The target is the bacterial large ribosomal subunit protein uL18.

Target sequence: MAKLSKNAKRKKRAFRVRKKITGTAERPRLSIFRSNKNFSAQIIDDMKGETLCSASSLDAKISCDGKTKTEISQAVGALLAEKAKEKNITTVVFDKNGFPFTSNRVKMFADAARDQGLQF

Starting antibody Fv, with VH and VL each numbered sequentially: VH: EVTLKESGPALVKPTQTLTLTCTFSGFSLSDLIGSVGWIRQPPGKALEWLANIYRSDSKGYNPSLKNRLTISKDTSKNQVVLTMTNMDPVDTATYYCARARAFSFVVWGQGTMVTVSS VL: DIQMTQSPSSLSASVGDRVTITCLASEDISGYLAWYQQKPGKAPKLLIYAADTLQSGVPSRFSGSGSGTDYTLTISSLQPEDFATYYCQQAYIFPLTFGGGTKVEIK

Every structure and binding outcome described here comes from computational prediction, not from measurement.

Step 1. Is the VH G34N variant predicted to be an improvement on the starting design?

Result: No, it ranks lower. VH Gly34, in CDR-H1, makes a backbone-to-backbone hydrogen bond with target Asp115, and with asparagine there the binder cannot be placed reliably. Having no side chain may be what lets glycine sit so near the target helix. The starting design remains the reference, the best design so far, on which each step builds.

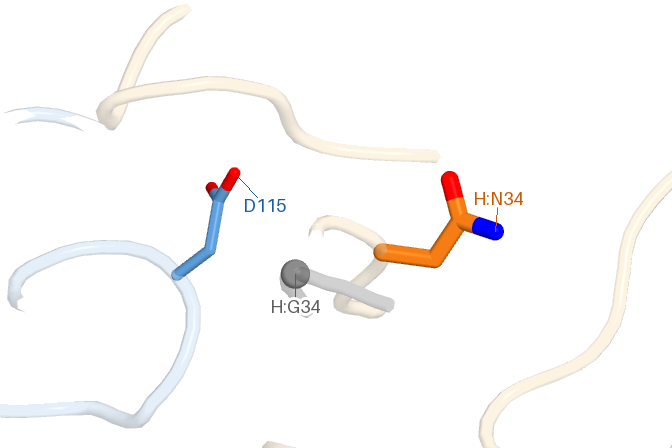
VH G34N beside target Asp115, with the old side chain in gray, the new one in orange and the target's residues in blue. These views use one predicted model apiece and draw its polar contacts as dashes; the text follows the consensus of the predictions, so the two can differ.

Step 2. True or false: VL T53S/A91W strengthens predicted binding to the target.

Result: False; predicted binding gets weaker. In the reference, VL Thr53 in CDR-L2 only grazes target Lys107, while the backbone of VL Ala91 in CDR-L3 hydrogen-bonds to target Arg114. The variant has no dependable pose. Tryptophan may be too bulky beside Arg114, but the effects of the two changes cannot be separated.

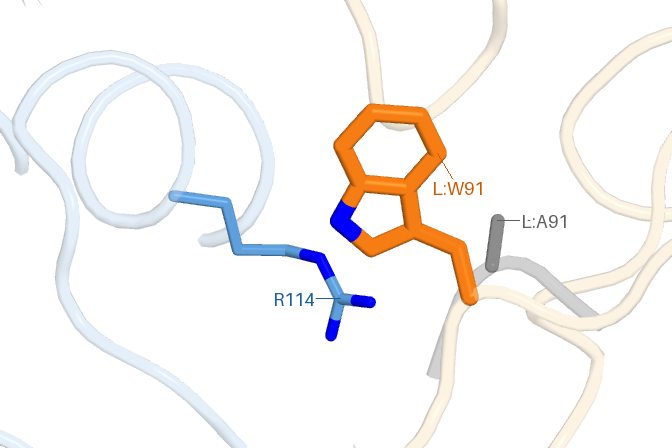
VL A91W near target Arg114, with the variant laid onto the earlier design's pose.

Step 3. If VL Y32D/F94E were adopted, would it be worth keeping for predicted binding?

Result: No, modelled binding declines. VL Tyr32 in CDR-L1 rests against target Phe101 and Arg114, and VL Phe94 in CDR-L3 against target Gln119. With both rings replaced by acids, the binding mode becomes uncertain. Partly burying a negative charge could be costly at either site.

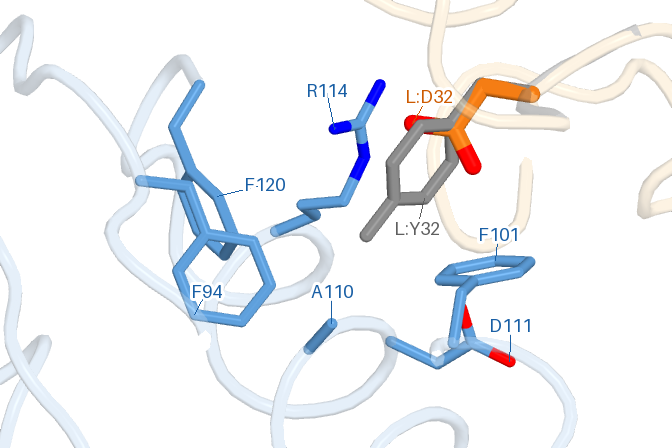
VL Y32D, overlaid on the earlier pose, among target residues including Phe101, Arg114 and Phe120.

Step 4. Is VH S56T/S58R predicted to improve on the reference?

Result: No, it is a setback. Both serines lie in CDR-H2, where VH Ser56 sits against target Lys85 and VH Ser58 just reaches it. The variant finds no convincing placement. An arginine near that lysine might be repelled, although the branched threonine could also be responsible.

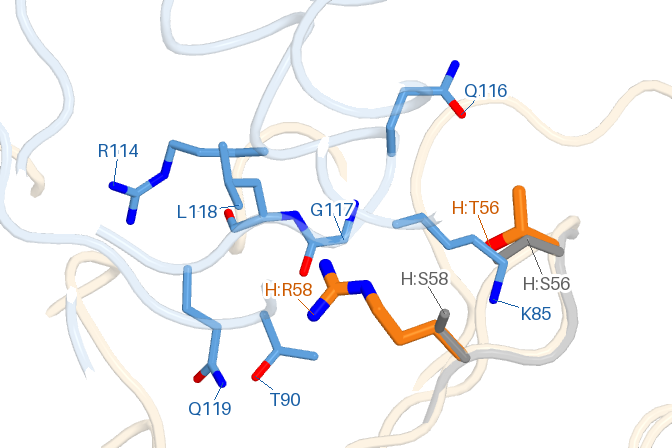
VH S56T/S58R, overlaid on the earlier pose, with target residues including Lys85, Gln116 and Gly117.

Step 5. True or false: VL S30Y is expected to tighten binding.

Result: False; binding is expected to weaken. VL Ser30 in CDR-L1 makes only glancing contact with target Phe101. A tyrosine could in principle stack against that ring, but the variant yields no trustworthy pose, and the contacts leave the loss unexplained.

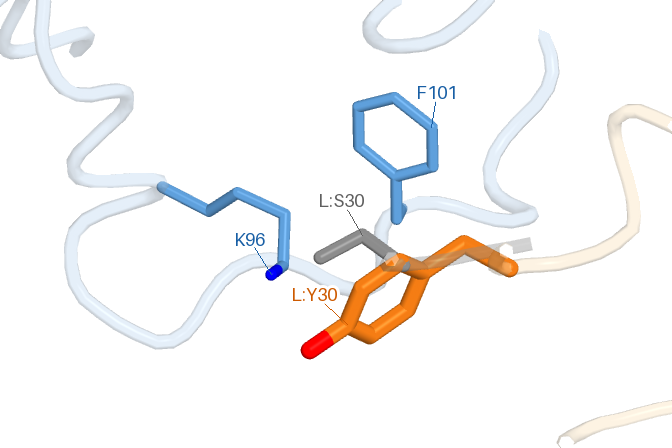
VL S30Y with target Lys96 and Phe101.

Step 6. Would VH R101S be worth keeping for the sake of predicted binding?

Result: No, computed binding falls off. VH Arg101 in CDR-H3 lies against target Asp115 and forms a salt bridge with it. Serine has neither the charge nor the reach to do the same, which probably explains why this variant cannot be positioned with confidence.

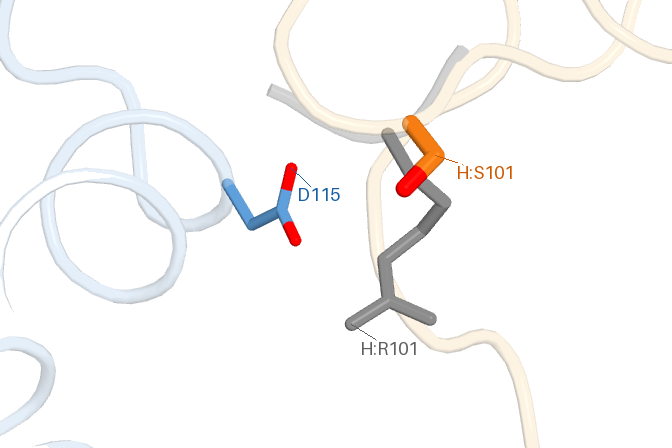
VH R101S next to target Asp115.

Step 7. Is the VL Y32P variant predicted to bind better than the reference?

Result: Yes, it is a predicted improvement and becomes the new reference. VL Tyr32 leans on target Phe101 and Arg114, whereas proline only brushes Arg114 and Phe120. The backbones of VL Ala91 and Tyr92 also lose their hydrogen bonds to target Arg114.

The gains appear on the other chain. VH Ser56 trades simple contact with target Lys85 for a hydrogen bond, VH Ala102 meets target Arg114, and VH Phe103 reaches target Gly117. Proline's own contacts do not explain the benefit, which may come from the Fv settling differently on the target.

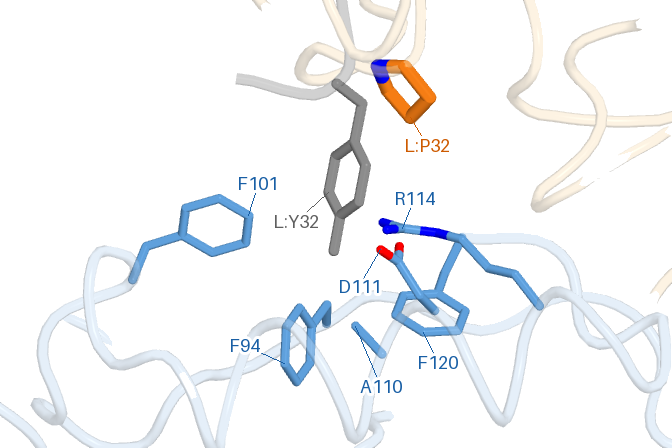
VL Y32P among target residues including Phe101, Arg114 and Phe120.

Step 8. True or false: VH R101Y strengthens modelled binding.

Result: False; modelled binding gets much weaker. The reference pairs VH Arg101 with target Asp115, while the tyrosine variant has no well-defined pose. Tyrosine is large and can donate a hydrogen bond, but like serine it is neutral, suggesting that size cannot substitute for positive charge.

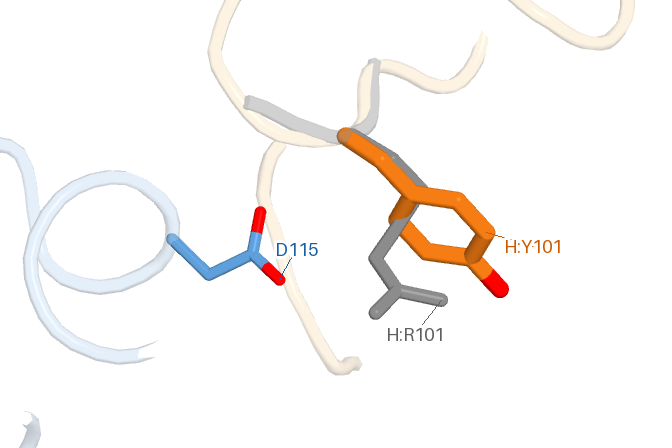
VH R101Y near target Asp115, with the variant superimposed on the earlier pose.

Step 9. If VH F103W were adopted, would the predictions support keeping it?

Result: No, predicted binding declines sharply. VH Phe103 in CDR-H3 nestles against target Arg114, Gly117, Leu118 and Gln119, where a helix gives way to the C-terminal loop. No reliable placement emerges with tryptophan. Both residues are aromatic, so the likely problem is fitting the larger double ring into this spot.

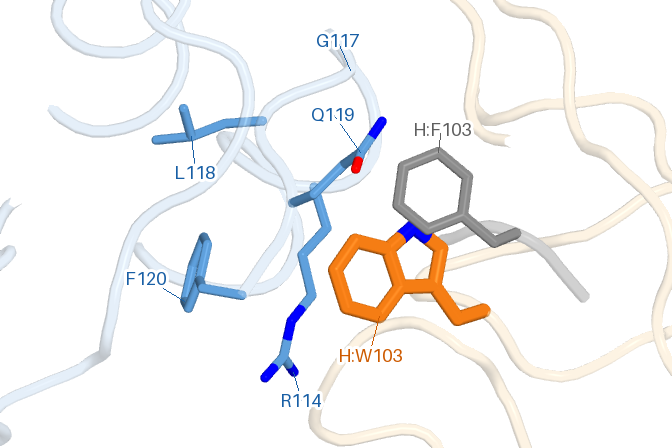
VH F103W with target Arg114, Gly117, Leu118, Gln119 and Phe120.

Step 10. Is VH Y54F predicted to be an improvement on the reference?

Result: Yes, a large one, and it joins VL Y32P in the new reference. In CDR-H2, VH Phe54 lies against target Asp115, Gln116 and Gly117 just as tyrosine does, so the contacts alone do not account for the gain. The only chemical difference is the missing hydroxyl. Possibly that group is shielded from water without a good hydrogen-bond partner, a cost that phenylalanine avoids.

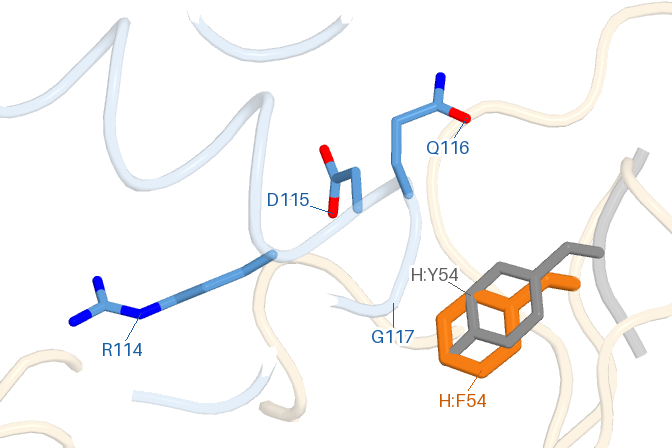
VH Y54F with target Arg114, Asp115, Gln116 and Gly117.

Step 11. True or false: VL I93T raises predicted affinity for the target.

Result: False; predicted affinity is essentially unchanged. VL Ile93 in CDR-L3 presses against target Gln119, and threonine hydrogen-bonds to that residue instead. Glutamine offers both a short carbon chain and a polar amide, so the two interactions may be of similar value. The reference keeps isoleucine.

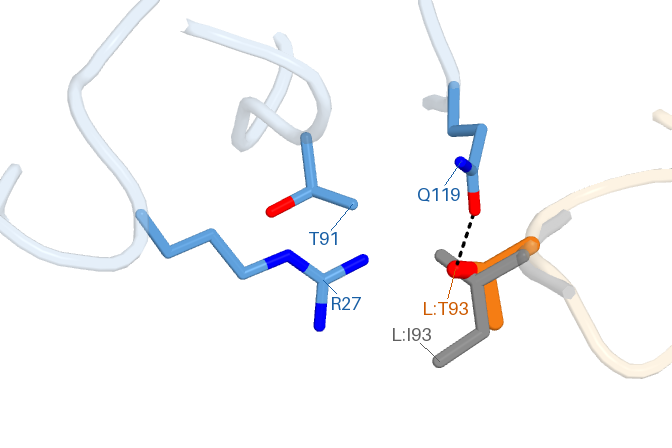
VL I93T with target Arg27, Thr91 and Gln119.

Step 12. Would VH R101L be worth adopting, judged by modelled binding?

Result: No, modelled binding drops steeply. Leucine could mimic the nonpolar stem of VH Arg101, but not its salt bridge to target Asp115, and the variant's position on the target is unresolved. Small polar, aromatic and aliphatic replacements all fare worse, which points to the charged tip as the important feature.

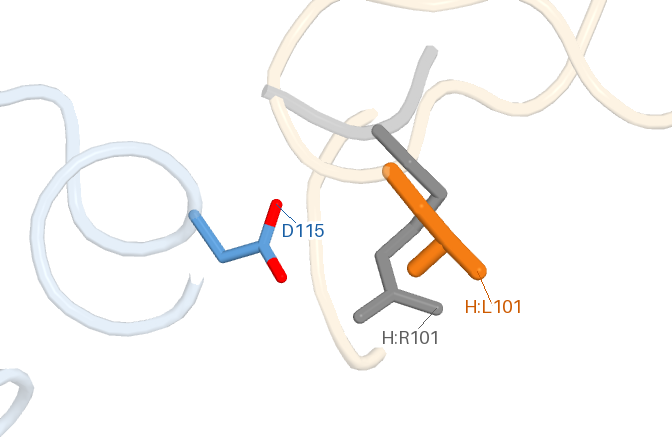
VH R101L beside target Asp115.

Step 13. Is the VH S58N variant expected to outperform the reference?

Result: No, the two come out roughly equal. VH Ser58 hardly reaches target Lys85, and the longer asparagine makes fuller contact with it. Touching a flexible lysine, apparently at the rim of the interface, may add little. Serine stays.

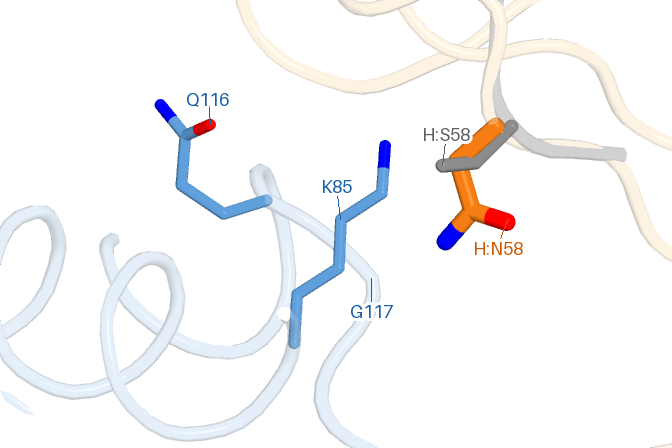
VH S58N with target Lys85, Gln116 and Gly117.

Step 14. True or false: VH G34Y strengthens computed binding.

Result: False; computed binding is far weaker. In this reference VH Gly34 only skims target Asp115, and tyrosine does the same. The difference appears at VH Arg101, which loses both its packing and its salt bridge with Asp115. Taken with the asparagine result, this suggests that a side chain at VH position 34 disturbs the arrangement around that aspartate.

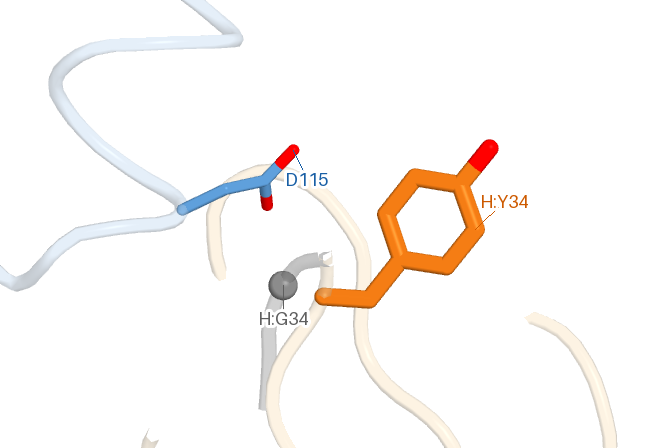
VH G34Y near target Asp115, with the old binder laid onto the new pose.

Step 15. If VL P32Y/Y92S were adopted, would it be worth keeping for predicted binding?

Result: Yes, predicted binding improves, and both changes enter the reference. Where VL Pro32 lightly touches target Arg114 and Phe120, the restored tyrosine fits against both and against target Phe101. VL Ser92 gives up its predecessor's hydrogen bond to target Arg27 and its packing against Phe120. It keeps the backbone-to-backbone hydrogen bond with Phe120 and adds a side-chain bond to that residue's backbone.

The backbones of VH Ala102 and VL Ala91 also gain hydrogen bonds to target Arg114. The smaller serine may leave room for VL Tyr32 to sit well, which could explain why proline is favored while VL Tyr92 is present. Neither change is tried alone on this reference, so the gain belongs to the pair.

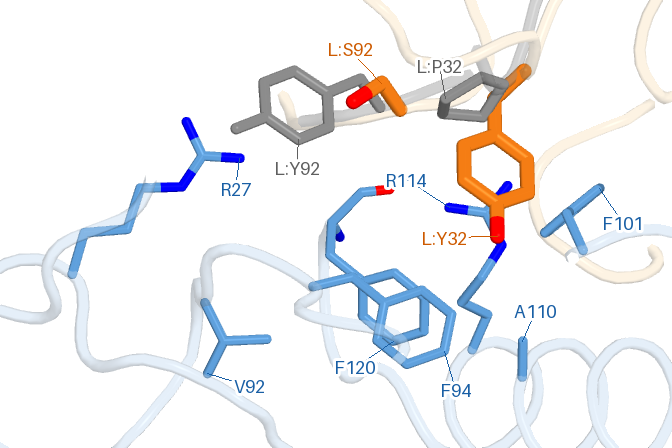
VL P32Y/Y92S among target residues including Arg27, Phe101, Arg114 and Phe120.

Step 16. Is VH S58Q/VL A91F predicted to improve on the reference?

Result: No, it ranks far below it. VH Ser58 has only marginal contact with target Lys85, whereas VL Ala91 holds target Arg114 through its backbone. The variant gives no credible pose. Because asparagine is tolerated at VH position 58, and the variant with VL Trp91 also fares worse, bulk at VL position 91 is the likelier cause, though it is never tested alone.

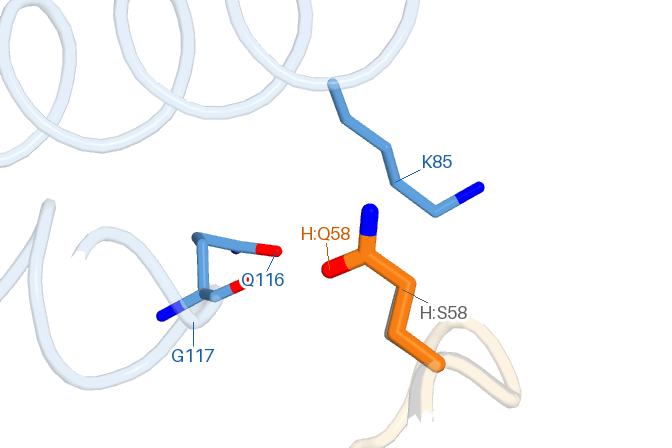
VH S58Q, overlaid on the earlier pose, with target Lys85, Gln116 and Gly117.

Step 17. True or false: VH K59N/VL I93P strengthens predicted binding.

Result: False; predicted binding weakens greatly, and the reference stands. Neither lysine nor asparagine at VH position 59, in CDR-H2, touches the target consistently. VL Pro93 keeps isoleucine's contact with target Gln119 and adds Phe120, and VL Thr53 gains a hydrogen bond to target Lys107. However, VL Ser92 loses its backbone-to-backbone bond with target Phe120, and VH Phe103 parts from target Gly117 and Leu118. Since threonine is tolerated at VL position 93, proline's rigid backbone may be distorting CDR-L3, although the VH change could contribute.

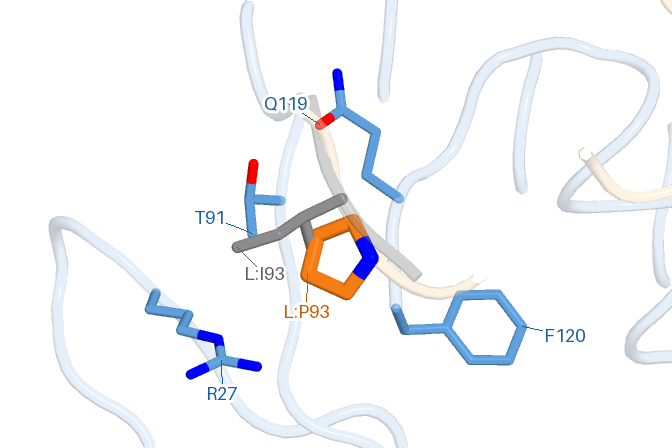
VL I93P with target Arg27, Thr91, Gln119 and Phe120.

Which design comes out best overall?

It is the reference from step 15, which is predicted to bind far better than the start and has a confidently modelled interface. With VL position 32 back to tyrosine, it differs from the start only by VH Y54F/VL Y92S.

Final sequence: VH: EVTLKESGPALVKPTQTLTLTCTFSGFSLSDLIGSVGWIRQPPGKALEWLANIFRSDSKGYNPSLKNRLTISKDTSKNQVVLTMTNMDPVDTATYYCARARAFSFVVWGQGTMVTVSS VL: DIQMTQSPSSLSASVGDRVTITCLASEDISGYLAWYQQKPGKAPKLLIYAADTLQSGVPSRFSGSGSGTDYTLTISSLQPEDFATYYCQQASIFPLTFGGGTKVEIK

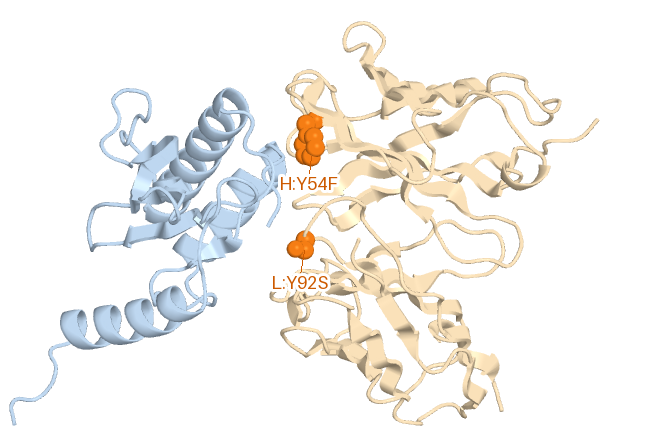
The whole final complex, with the target in pale blue, the binder in pale orange and the side chains that differ from the start as orange spheres.

What does this target want from a binder?

The predictions favor a close fit around the target's C-terminal stretch, from Asp111 to Phe120. Target Asp115 calls for a positive partner, supplied by VH Arg101, with VH Ile33 packed alongside and glycine retained at VH position 34. Around the end of that helix, phenylalanine is preferred over tyrosine at VH position 54 and over tryptophan at VH position 103.

Target Arg114 is held by the backbones of two small residues, VH Ala102 and VL Ala91, and flanked by the rings of VH Phe103 and VL Tyr32. That tyrosine does best alongside a small, polar VL Ser92, which hydrogen-bonds to the backbone of target Phe120. VL Ile93 and Phe94 cover target Gln119. There is some latitude, as threonine at VL position 93 and asparagine at VH position 58 make little predicted difference.

The predictions disfavor neutral replacements for VH Arg101, added side chains at VH position 34 and tyrosine at VL position 30. On the less certain evidence of paired changes, they also argue against large rings at VL position 91, acids at VL positions 32 and 94, proline at VL position 93, and VH S56T/S58R beside target Lys85.